The starting design was an antibody Fv directed at a bacterial DUF1364 family protein, lying across a patch of the target's helices and adjoining loops. All structures and binding effects described here were computed by a model, and none is an experimental measurement.

Target sequence: MNWRSEKLLAAARDLPCQRCGASDGTVVAAHSNQLRDGKGRSIKAHDYRIAALCYRCHMEIDQGSKMSREERVEAWESAHRRTIGALFEAGRIVCNGR

Starting design: VH: QVQLTESGPGLVAPSQSLSITCTVSGFSLEGVEIHWVRQPPGKGLEWLVVIFNVGSTGYNSALKSRLSISKDNSKSQVFLKMNSLQTDDTAMYYCARGVSMSYWGQGTTLTVSS VL: DIELTQSPATLSVTPGDSVSLSCRASQSTFGELHWYQQKSHESPRLLIKYVSTLESGIPSRFSGSGSGTDFTLSINSVETEDFGMYFCQQREVQSATFGGGTKLEIK

A model of the two together, with the target as the first chain:
């Protein structure tokens, strides 16, 4: 069963686009399309494998014909790392432990 | 097959404006971002500006008031403009492609001199 | 604004030596730290992306490591073709910064 957190998705939607920097009200928590992240037919990847992307960047990375698959994966992975980092620095993600 | 080629005026007088073009081939500007980076003679690299595939931009904060970037996707061209040139703007100017700047042009030299 | 401090400024070595070049960032990069080589009269060339990922076509004697704010480019057994400038670069969403560079020169 893939990991799910609506709170994490909502927190990601509060960020500017982690590819182009847009704060245009269209930012979504874009899931990975990679099978190793739990992606399947009609099954989204784990909610911890998300990137905050505006509508246009999300379209180009997910469905665009102007980028190779390798370029789309690289762009998504970069945006994902920035998303998680930004959420930790903003205190939206915290580590609870000793 | 991926190519970036910079072209510009070569020599410009102080206080004038620079306009440099990056012409690309082997890919679409609608798919990737383009950066401008400069290198003064004998010195290191200074990042200037990015234009994203979707048209948004980011600027070096120290130079933002003097820089602008635009592109024409149909001509496969990216345009850098810099105002109020001084002698310390003398440098090699490169365009580079992608999130990690994996492809670079050969550069074009700008000399700012009276 | 993020600053990158590279050290040493110059490193003089004999071919066959193994070396490490340092890059220190003023803030965490979230893995957006890249390394470039620039030989005399050439454009920069990407060597290592995302701290430790070797770019296609780059010899395996190059490697990258580090985390947080401290990063290292290592060259195992320097070859004569390796002499030149090395730059680290840190990427933010809408900006990038290069370090001042390390010159690798023959002793």
């Amino acid at each position: 069963m893939n990991w799910r957190s609506e709170k994490l998705l909502a927190a990601a939607r509060d960020l500017p686009c982690q590819r182009c920097g847009a704060s245009d009200g269209t930012v979504v928590a874009a899931h990975s399309n990679q099978l190793r992240d739990g992606k399947g037919r009609s099954i989204k990847a784990h909610d911890y494998r998300i990137a905050a992307l505006c509508y246009r960047c999300h379209m180009e990375i997910d469905q665009g014909s102007k980028m190779s698959r390798e370029e789309r994966v690289e762009a998504w992975e970069s945006a994902h790392r920035r998303t998680i980092g930004a959420l930790f620095e903003a205190g939206r993600i915290v580590c609870n432990g000793r | 097959q991926v190519q970036l080629t910079e072209s510009g005026p070569g020599l410009v007088a102080p206080s004038q404006s620079l306009s440099i073009t990056c012409t690309v081939s082997g890919f679409s500007l609608e798919g990737v971002e383009i950066h401008w980076v400069r290198q003064p003679p004998g010195k290191g690299l200074e990042w200037l500006v990015v234009i994203f595939n979707v048209g948004s931009t980011g600027y070096n904060s120290a130079l933002k008031s003097r820089l602008s970037i635009s592109k024409d996707n149909s001509k496969s061209q990216v345009f850098l403009k810099m105002n109020s040139l001084q002698t310390d703007d003398t440098a090699m100017y490169y365009c580079a492609r992608g999130v990690s700047m994996s492809y670079w042009g050969q550069g074009t030299t700008l000399t700012v001199s009276s | 604004d993020i600053e990158l401090t590279q050290s040493p400024a110059t490193l003089s070595v004999t071919p066959g030596d193994s070396v490490s070049l340092s890059c220190r960032a003023s803030q965490s990069t979230f893995g957006e730290l890249h390394w470039y080589q620039q030989k005399s009269h050439e454009s920069p060339r990407l060597l290592i992306k995302y701290v430790s990922t070797l770019e296609s076509g780059i010899p395996s004697r190059f490697s990258g490591s580090g985390s947080g704010t401290d990063f290292t480019l290592s060259i195992n057994s320097v070859e004569t073709e390796d002499f030149g400038m090395y730059f680290c670069q840190q990427r933010e969403v809408q900006s990038a910064t290069f370090g001042g560079g390390t010159k690798l020169e023959i002793k």

Residues are numbered sequentially along each chain, with H: and L: marking the heavy and light chains and target residues left unprefixed. H:Phe52, H:Val54, H:Ser56 and L:Gln94 gathered around the target loop containing Cys20, while H:Glu33 paired with Arg19 and H:Glu30 with Lys66. Along a target helix, H:Arg97 formed a salt bridge with Glu71, H:Ser100 and L:Tyr50 hydrogen-bonded to Glu74, and L:Glu32 paired with Arg81 and Arg82. This design served as the first lead.

In the first round, H:S56D was predicted to diminish binding. The CDR-H2 serine had hydrogen-bonded to the backbone of Cys20, whereas aspartate rested against Cys20 and formed a salt bridge with Arg56. The new ion pair may not have repaid the cost of drawing a charge out of water.

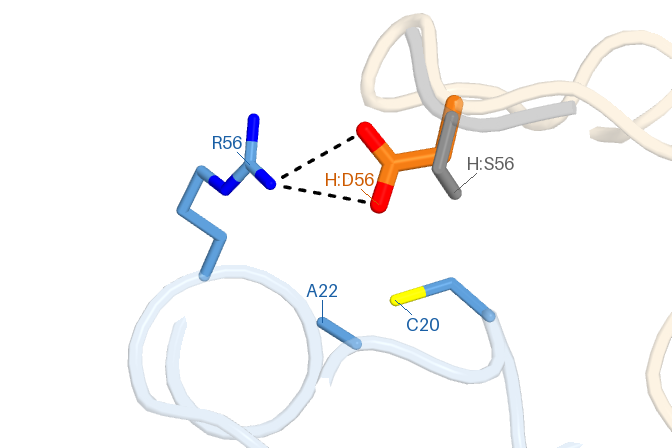
H:S56D beside Cys20, Ala22 and Arg56, with the old side chain gray, the new one orange and target residues blue. Here and below, any dashes link polar atoms that lie close in one sampled model; the discussion ignores those that don't recur across predictions.

The pair H:G31S + L:Y50N also lowered predicted binding, and gave no reliable pose. H:Gly31 had only grazed the target, but L:Tyr50 had bonded to Glu74 and lain against Arg81. Asparagine probably could not span that distance, although either mutation could have been responsible.

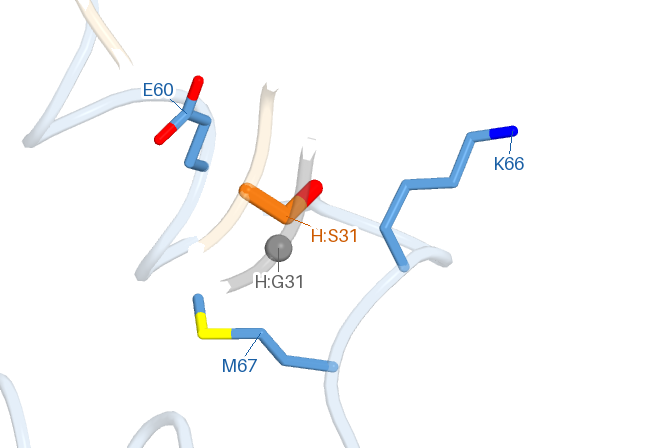
H:G31S with Glu60, Lys66 and Met67.

H:F52L + L:R91K was predicted to diminish binding sharply, leaving the placement of the Fv uncertain. Leucine removed the flat ring that had covered Arg19 and Cys20, while lysine preserved a potentially repulsive positive charge near Arg82.

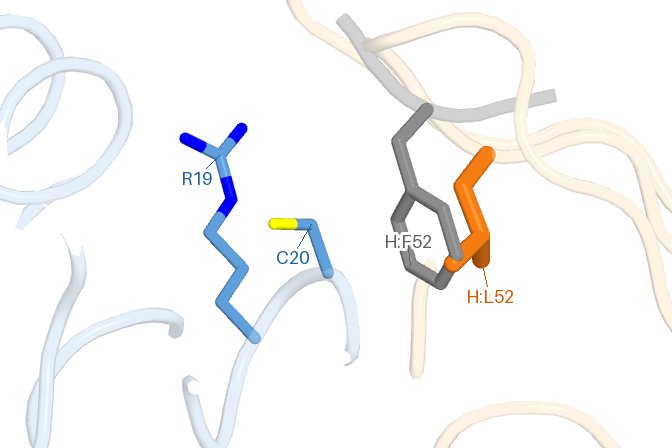
H:F52L with Arg19 and Cys20.

On its own, H:G31R caused a large predicted loss, with no dependable pose. This CDR-H1 glycine lay close to Arg19, Lys66 and Met67, so a long cation plausibly brought both crowding and repulsion.

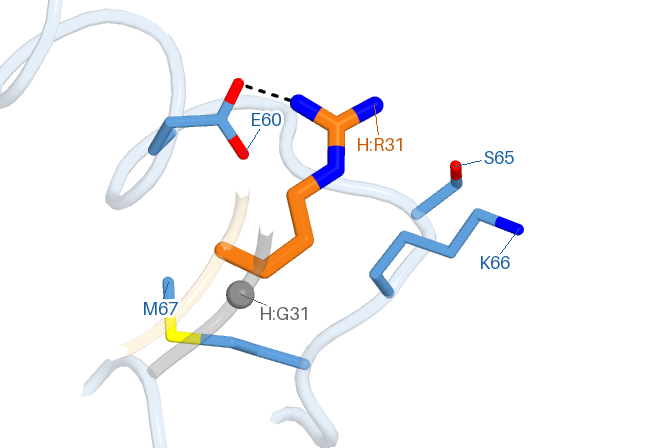
H:G31R with Glu60, Ser65, Lys66 and Met67.

Round five, H:V99A + L:V93M, was likewise predicted to weaken binding greatly. H:Val99 in CDR-H3 had made only glancing contacts, while L:Val93 in CDR-L3 had nestled against Gln18 and Arg82. Without a credible structure, shrinking one valine could not be separated from lengthening the other.

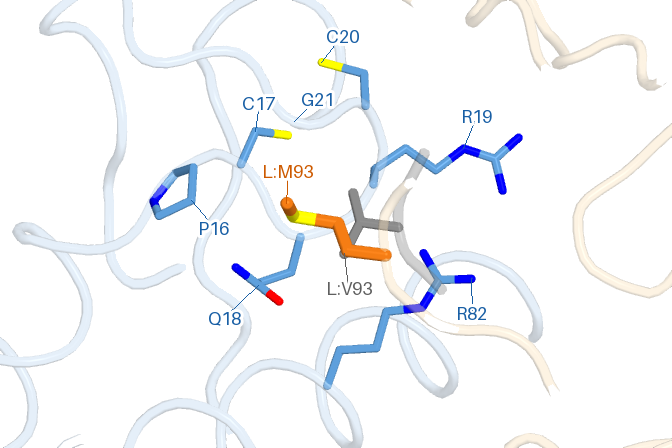
L:V93M with the Pro16 to Gly21 stretch and Arg82.

Predicted binding fell steeply with H:F52L + L:G31S, and the complex was again poorly defined. L:Gly31 had scarcely reached Arg81. Two large losses now shared H:F52L, suggesting that Arg19 and Cys20 favored an aromatic partner, though the leucine was never tested alone.

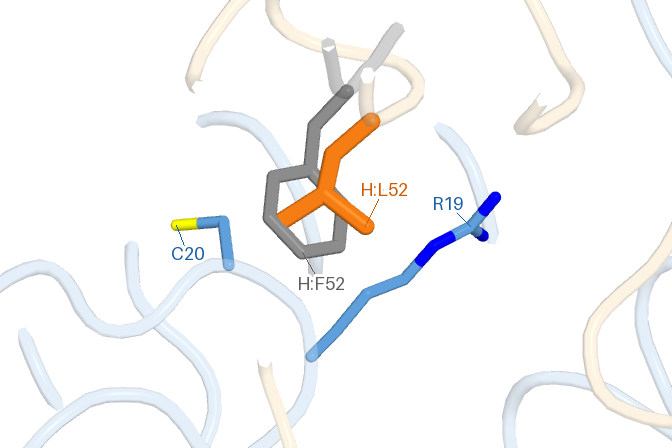
H:F52L against Arg19 and Cys20.

H:V99Y + L:E92Y was expected to diminish binding severely. L:Glu92 had bonded to Arg82 through its backbone, and H:Val99 sat just clear of Arg19, Glu74, Ser78 and Arg82. No trustworthy pose emerged, perhaps because the rings overfilled this space.

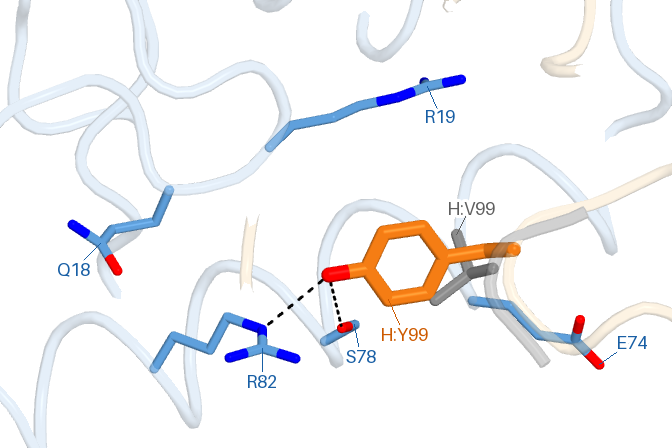
H:V99Y with Gln18, Arg19, Glu74, Ser78 and Arg82.

The single mutation L:Y50L produced a large drop in predicted binding and no settled pose. Leucine has neither a hydroxyl for Glu74 nor a broad face for Arg81. Together with the earlier asparagine, this pointed to a need for tyrosine's combination of reach, ring and hydrogen bonding in CDR-L2.

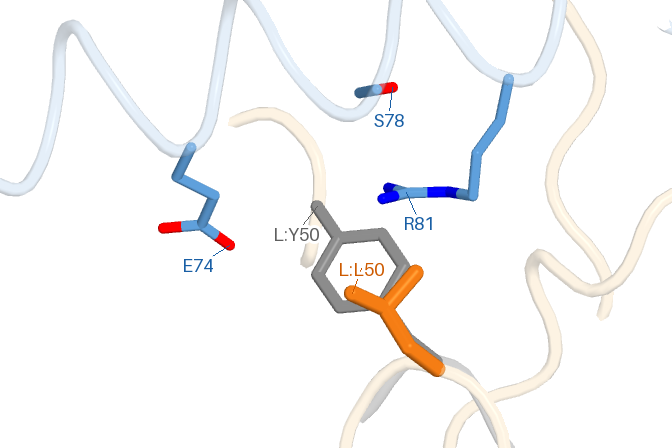
L:Y50L with Glu74, Ser78 and Arg81.

For H:S56F + H:V99F, the model predicted much weaker binding and could not place the Fv with confidence. Phenylalanine could not supply the serine's bond to Cys20, and added bulk at both sites. Every replacement of H:Val99 had now accompanied a large loss, though always alongside another mutation.

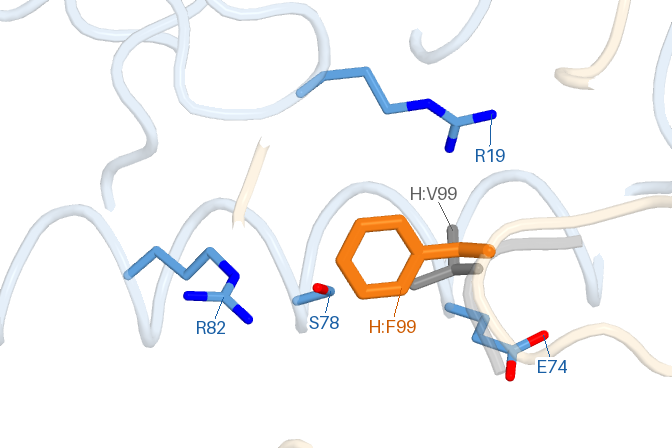
H:V99F with Arg19, Glu74, Ser78 and Arg82.

L:E92D left predicted binding essentially unchanged, so the lead stood. The shorter acid exchanged a backbone hydrogen bond to Arg82 for a salt bridge. H:Asn53 and L:Val93 gained contacts with Arg19 while H:Val54 lost its packing on Cys20, and these shifts apparently balanced out.

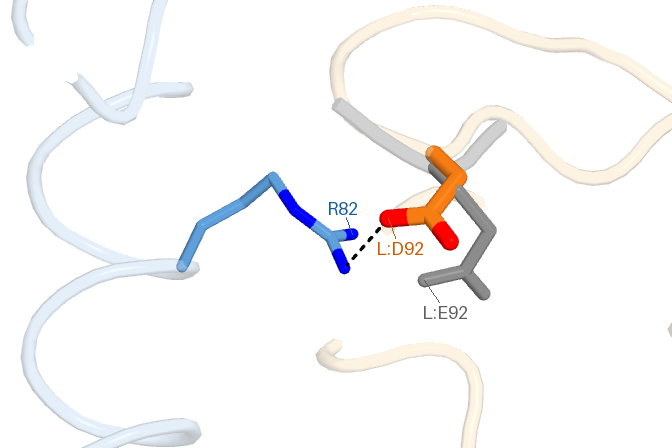
L:E92D with Arg82.

In round eleven, H:S28R + H:S100D was predicted to diminish binding greatly, and no reliable pose remained. H:Ser28 had touched Lys66, and H:Ser100 had bonded to Glu74. Each mutation set a charge beside one of the same sign, so repulsion at either site was a plausible cause.

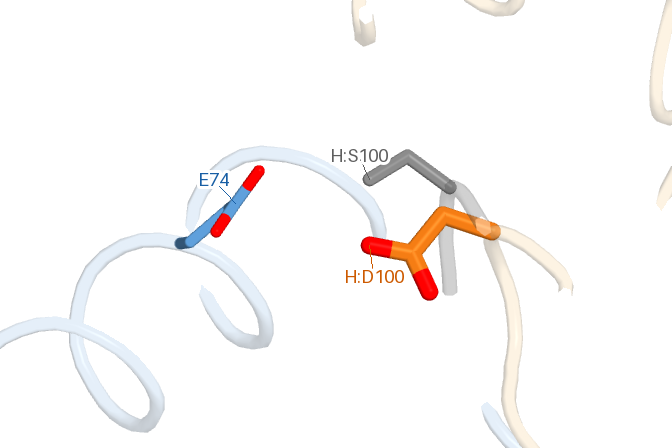
H:S100D with Glu74.

A similarly large predicted loss followed H:R97K + H:S100Q, again without a defined complex. Lysine kept the charge that had paired with Glu71, but glutamine may have been too long to reproduce the serine's bond to Glu74.

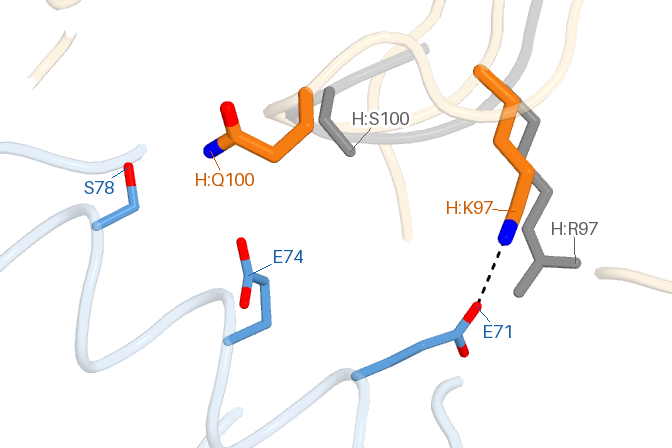
H:R97K + H:S100Q with Glu71, Glu74 and Ser78.

H:F52Y + H:R97K was predicted to boost binding and became the current lead. Tyrosine retained the packing on Arg19 and Cys20 and added a hydrogen bond to the Arg19 backbone, while H:Gly31 also gained a backbone bond to Arg19. Lysine maintained the Glu71 salt bridge. The new bonds offered the likeliest explanation, although neither mutation was isolated, and the tolerance of lysine here implicated H:S100Q in the preceding loss.

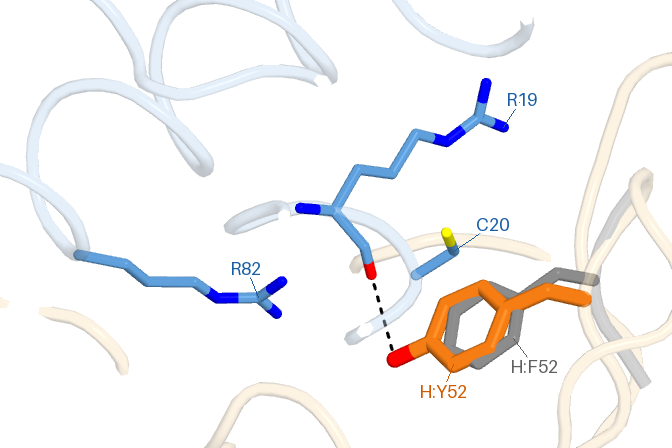
H:F52Y with Arg19, Cys20 and Arg82.

Added to that lead, H:S56N + L:E92Q improved predicted binding, and both mutations were carried forward. Asparagine packed against Cys20 in place of the serine's hydrogen bond, as aspartate had, but without a charge. L:Gln92 only brushed Arg82, like the glutamate in the preceding lead, and L:Glu32 gained packing on Ser78. These modest changes did not clearly explain the improvement.

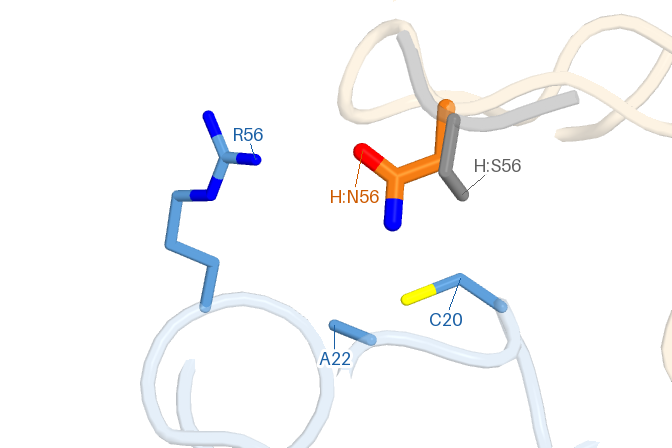
H:S56N with Cys20, Ala22 and Arg56.

With H:E30Q + L:V93Q, predicted binding diminished and the current lead was retained. H:Gln30 still touched Lys66 but lacked the salt bridge, and L:Gln93 gave up the valine's packing on Gln18 and Arg82. The L:Gln94 bond to Cys20 and the H:Val32 contact with Met67 also disappeared. New contacts from L:Phe30 to Phe88 and from L:Glu32 to Arg81 apparently did not compensate.

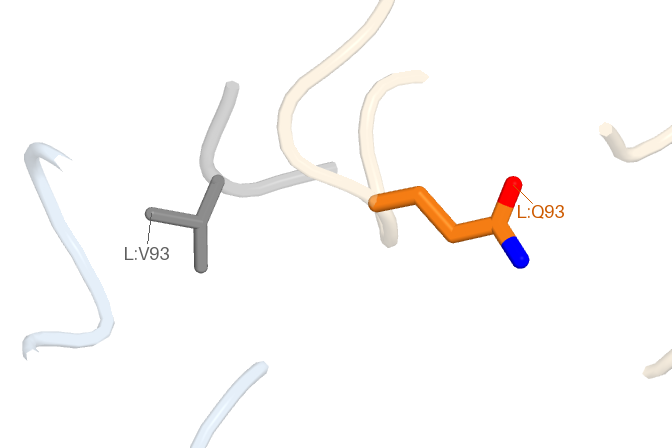
L:V93Q with the old binder overlaid on the new pose, where no target residue is near enough to be drawn.

L:V93P alone was predicted to boost binding, making it the new lead. Proline kept the valine's contacts with Gln18 and Arg82 and extended them to Arg19 and Cys20. Its compact ring may have fitted where methionine and glutamine did not, while also stiffening CDR-L3. Elsewhere, H:Val32 met Glu71, H:Val99 met Glu74 and L:Ser28 bonded to Glu89. L:Glu32 lost its packing on Ser78, but L:Arg91 no longer sat close to the like charge of Arg82.

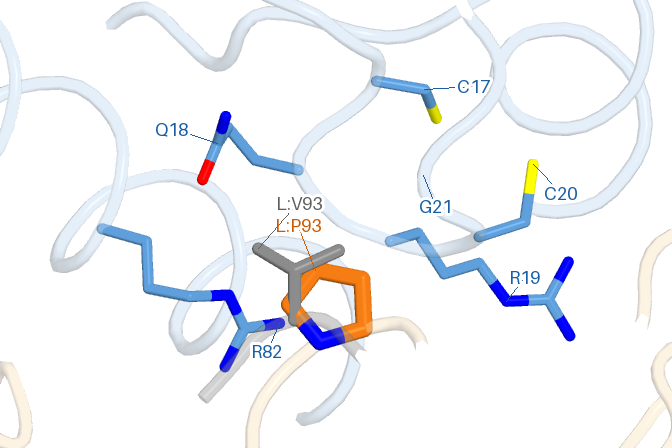
L:V93P with the Cys17 to Gly21 stretch and Arg82.

This was the best design overall, carrying H:F52Y + H:S56N + H:R97K + L:E92Q + L:V93P. It was predicted to bind far better than the starting design, through a confidently modelled interface in which H:Asn56 also hydrogen-bonded to the Cys20 backbone.

Final design: VH: QVQLTESGPGLVAPSQSLSITCTVSGFSLEGVEIHWVRQPPGKGLEWLVVIYNVGNTGYNSALKSRLSISKDNSKSQVFLKMNSLQTDDTAMYYCAKGVSMSYWGQGTTLTVSS VL: DIELTQSPATLSVTPGDSVSLSCRASQSTFGELHWYQQKSHESPRLLIKYVSTLESGIPSRFSGSGSGTDFTLSINSVETEDFGMYFCQQRQPQSATFGGGTKLEIK

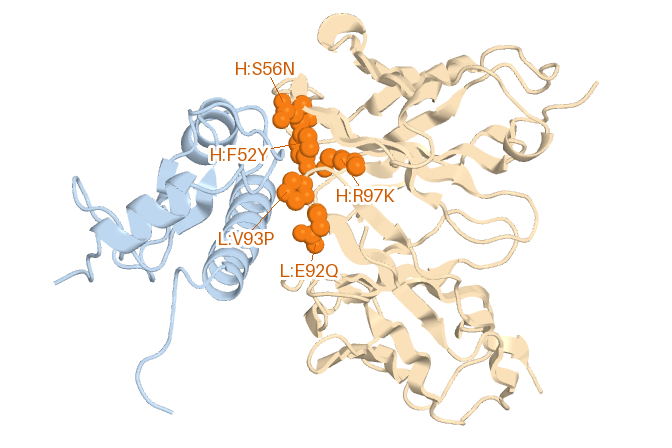
The final complex, with the target pale blue, the binder pale orange and side chains that differ from the start as orange spheres.

Taken together, the predictions favored enclosing the target's Gln18 to Gly21 loop with a hydrogen-bonding aromatic at H:52, a small neutral polar residue at H:56 and a compact proline at L:93, supported by H:Val54 and L:Gln94. Along the helix, they favored a cation at H:97 for Glu71, serine at H:100 and tyrosine at L:50 for Glu74, and valine at H:99. The best design also kept acids at H:30, H:33 and L:32 opposite Lys66, Arg19 and the Arg81/Arg82 pair, whereas L:92 did not appear to need a charge. The changes to avoid, several seen only in paired mutations, were loss of the rings at H:52 or L:50, bulk at H:31 or H:99, long side chains at L:93 or H:100, and like charges facing Lys66 or Glu74. An added salt bridge, at either H:56 or L:92, was not enough to improve predicted binding.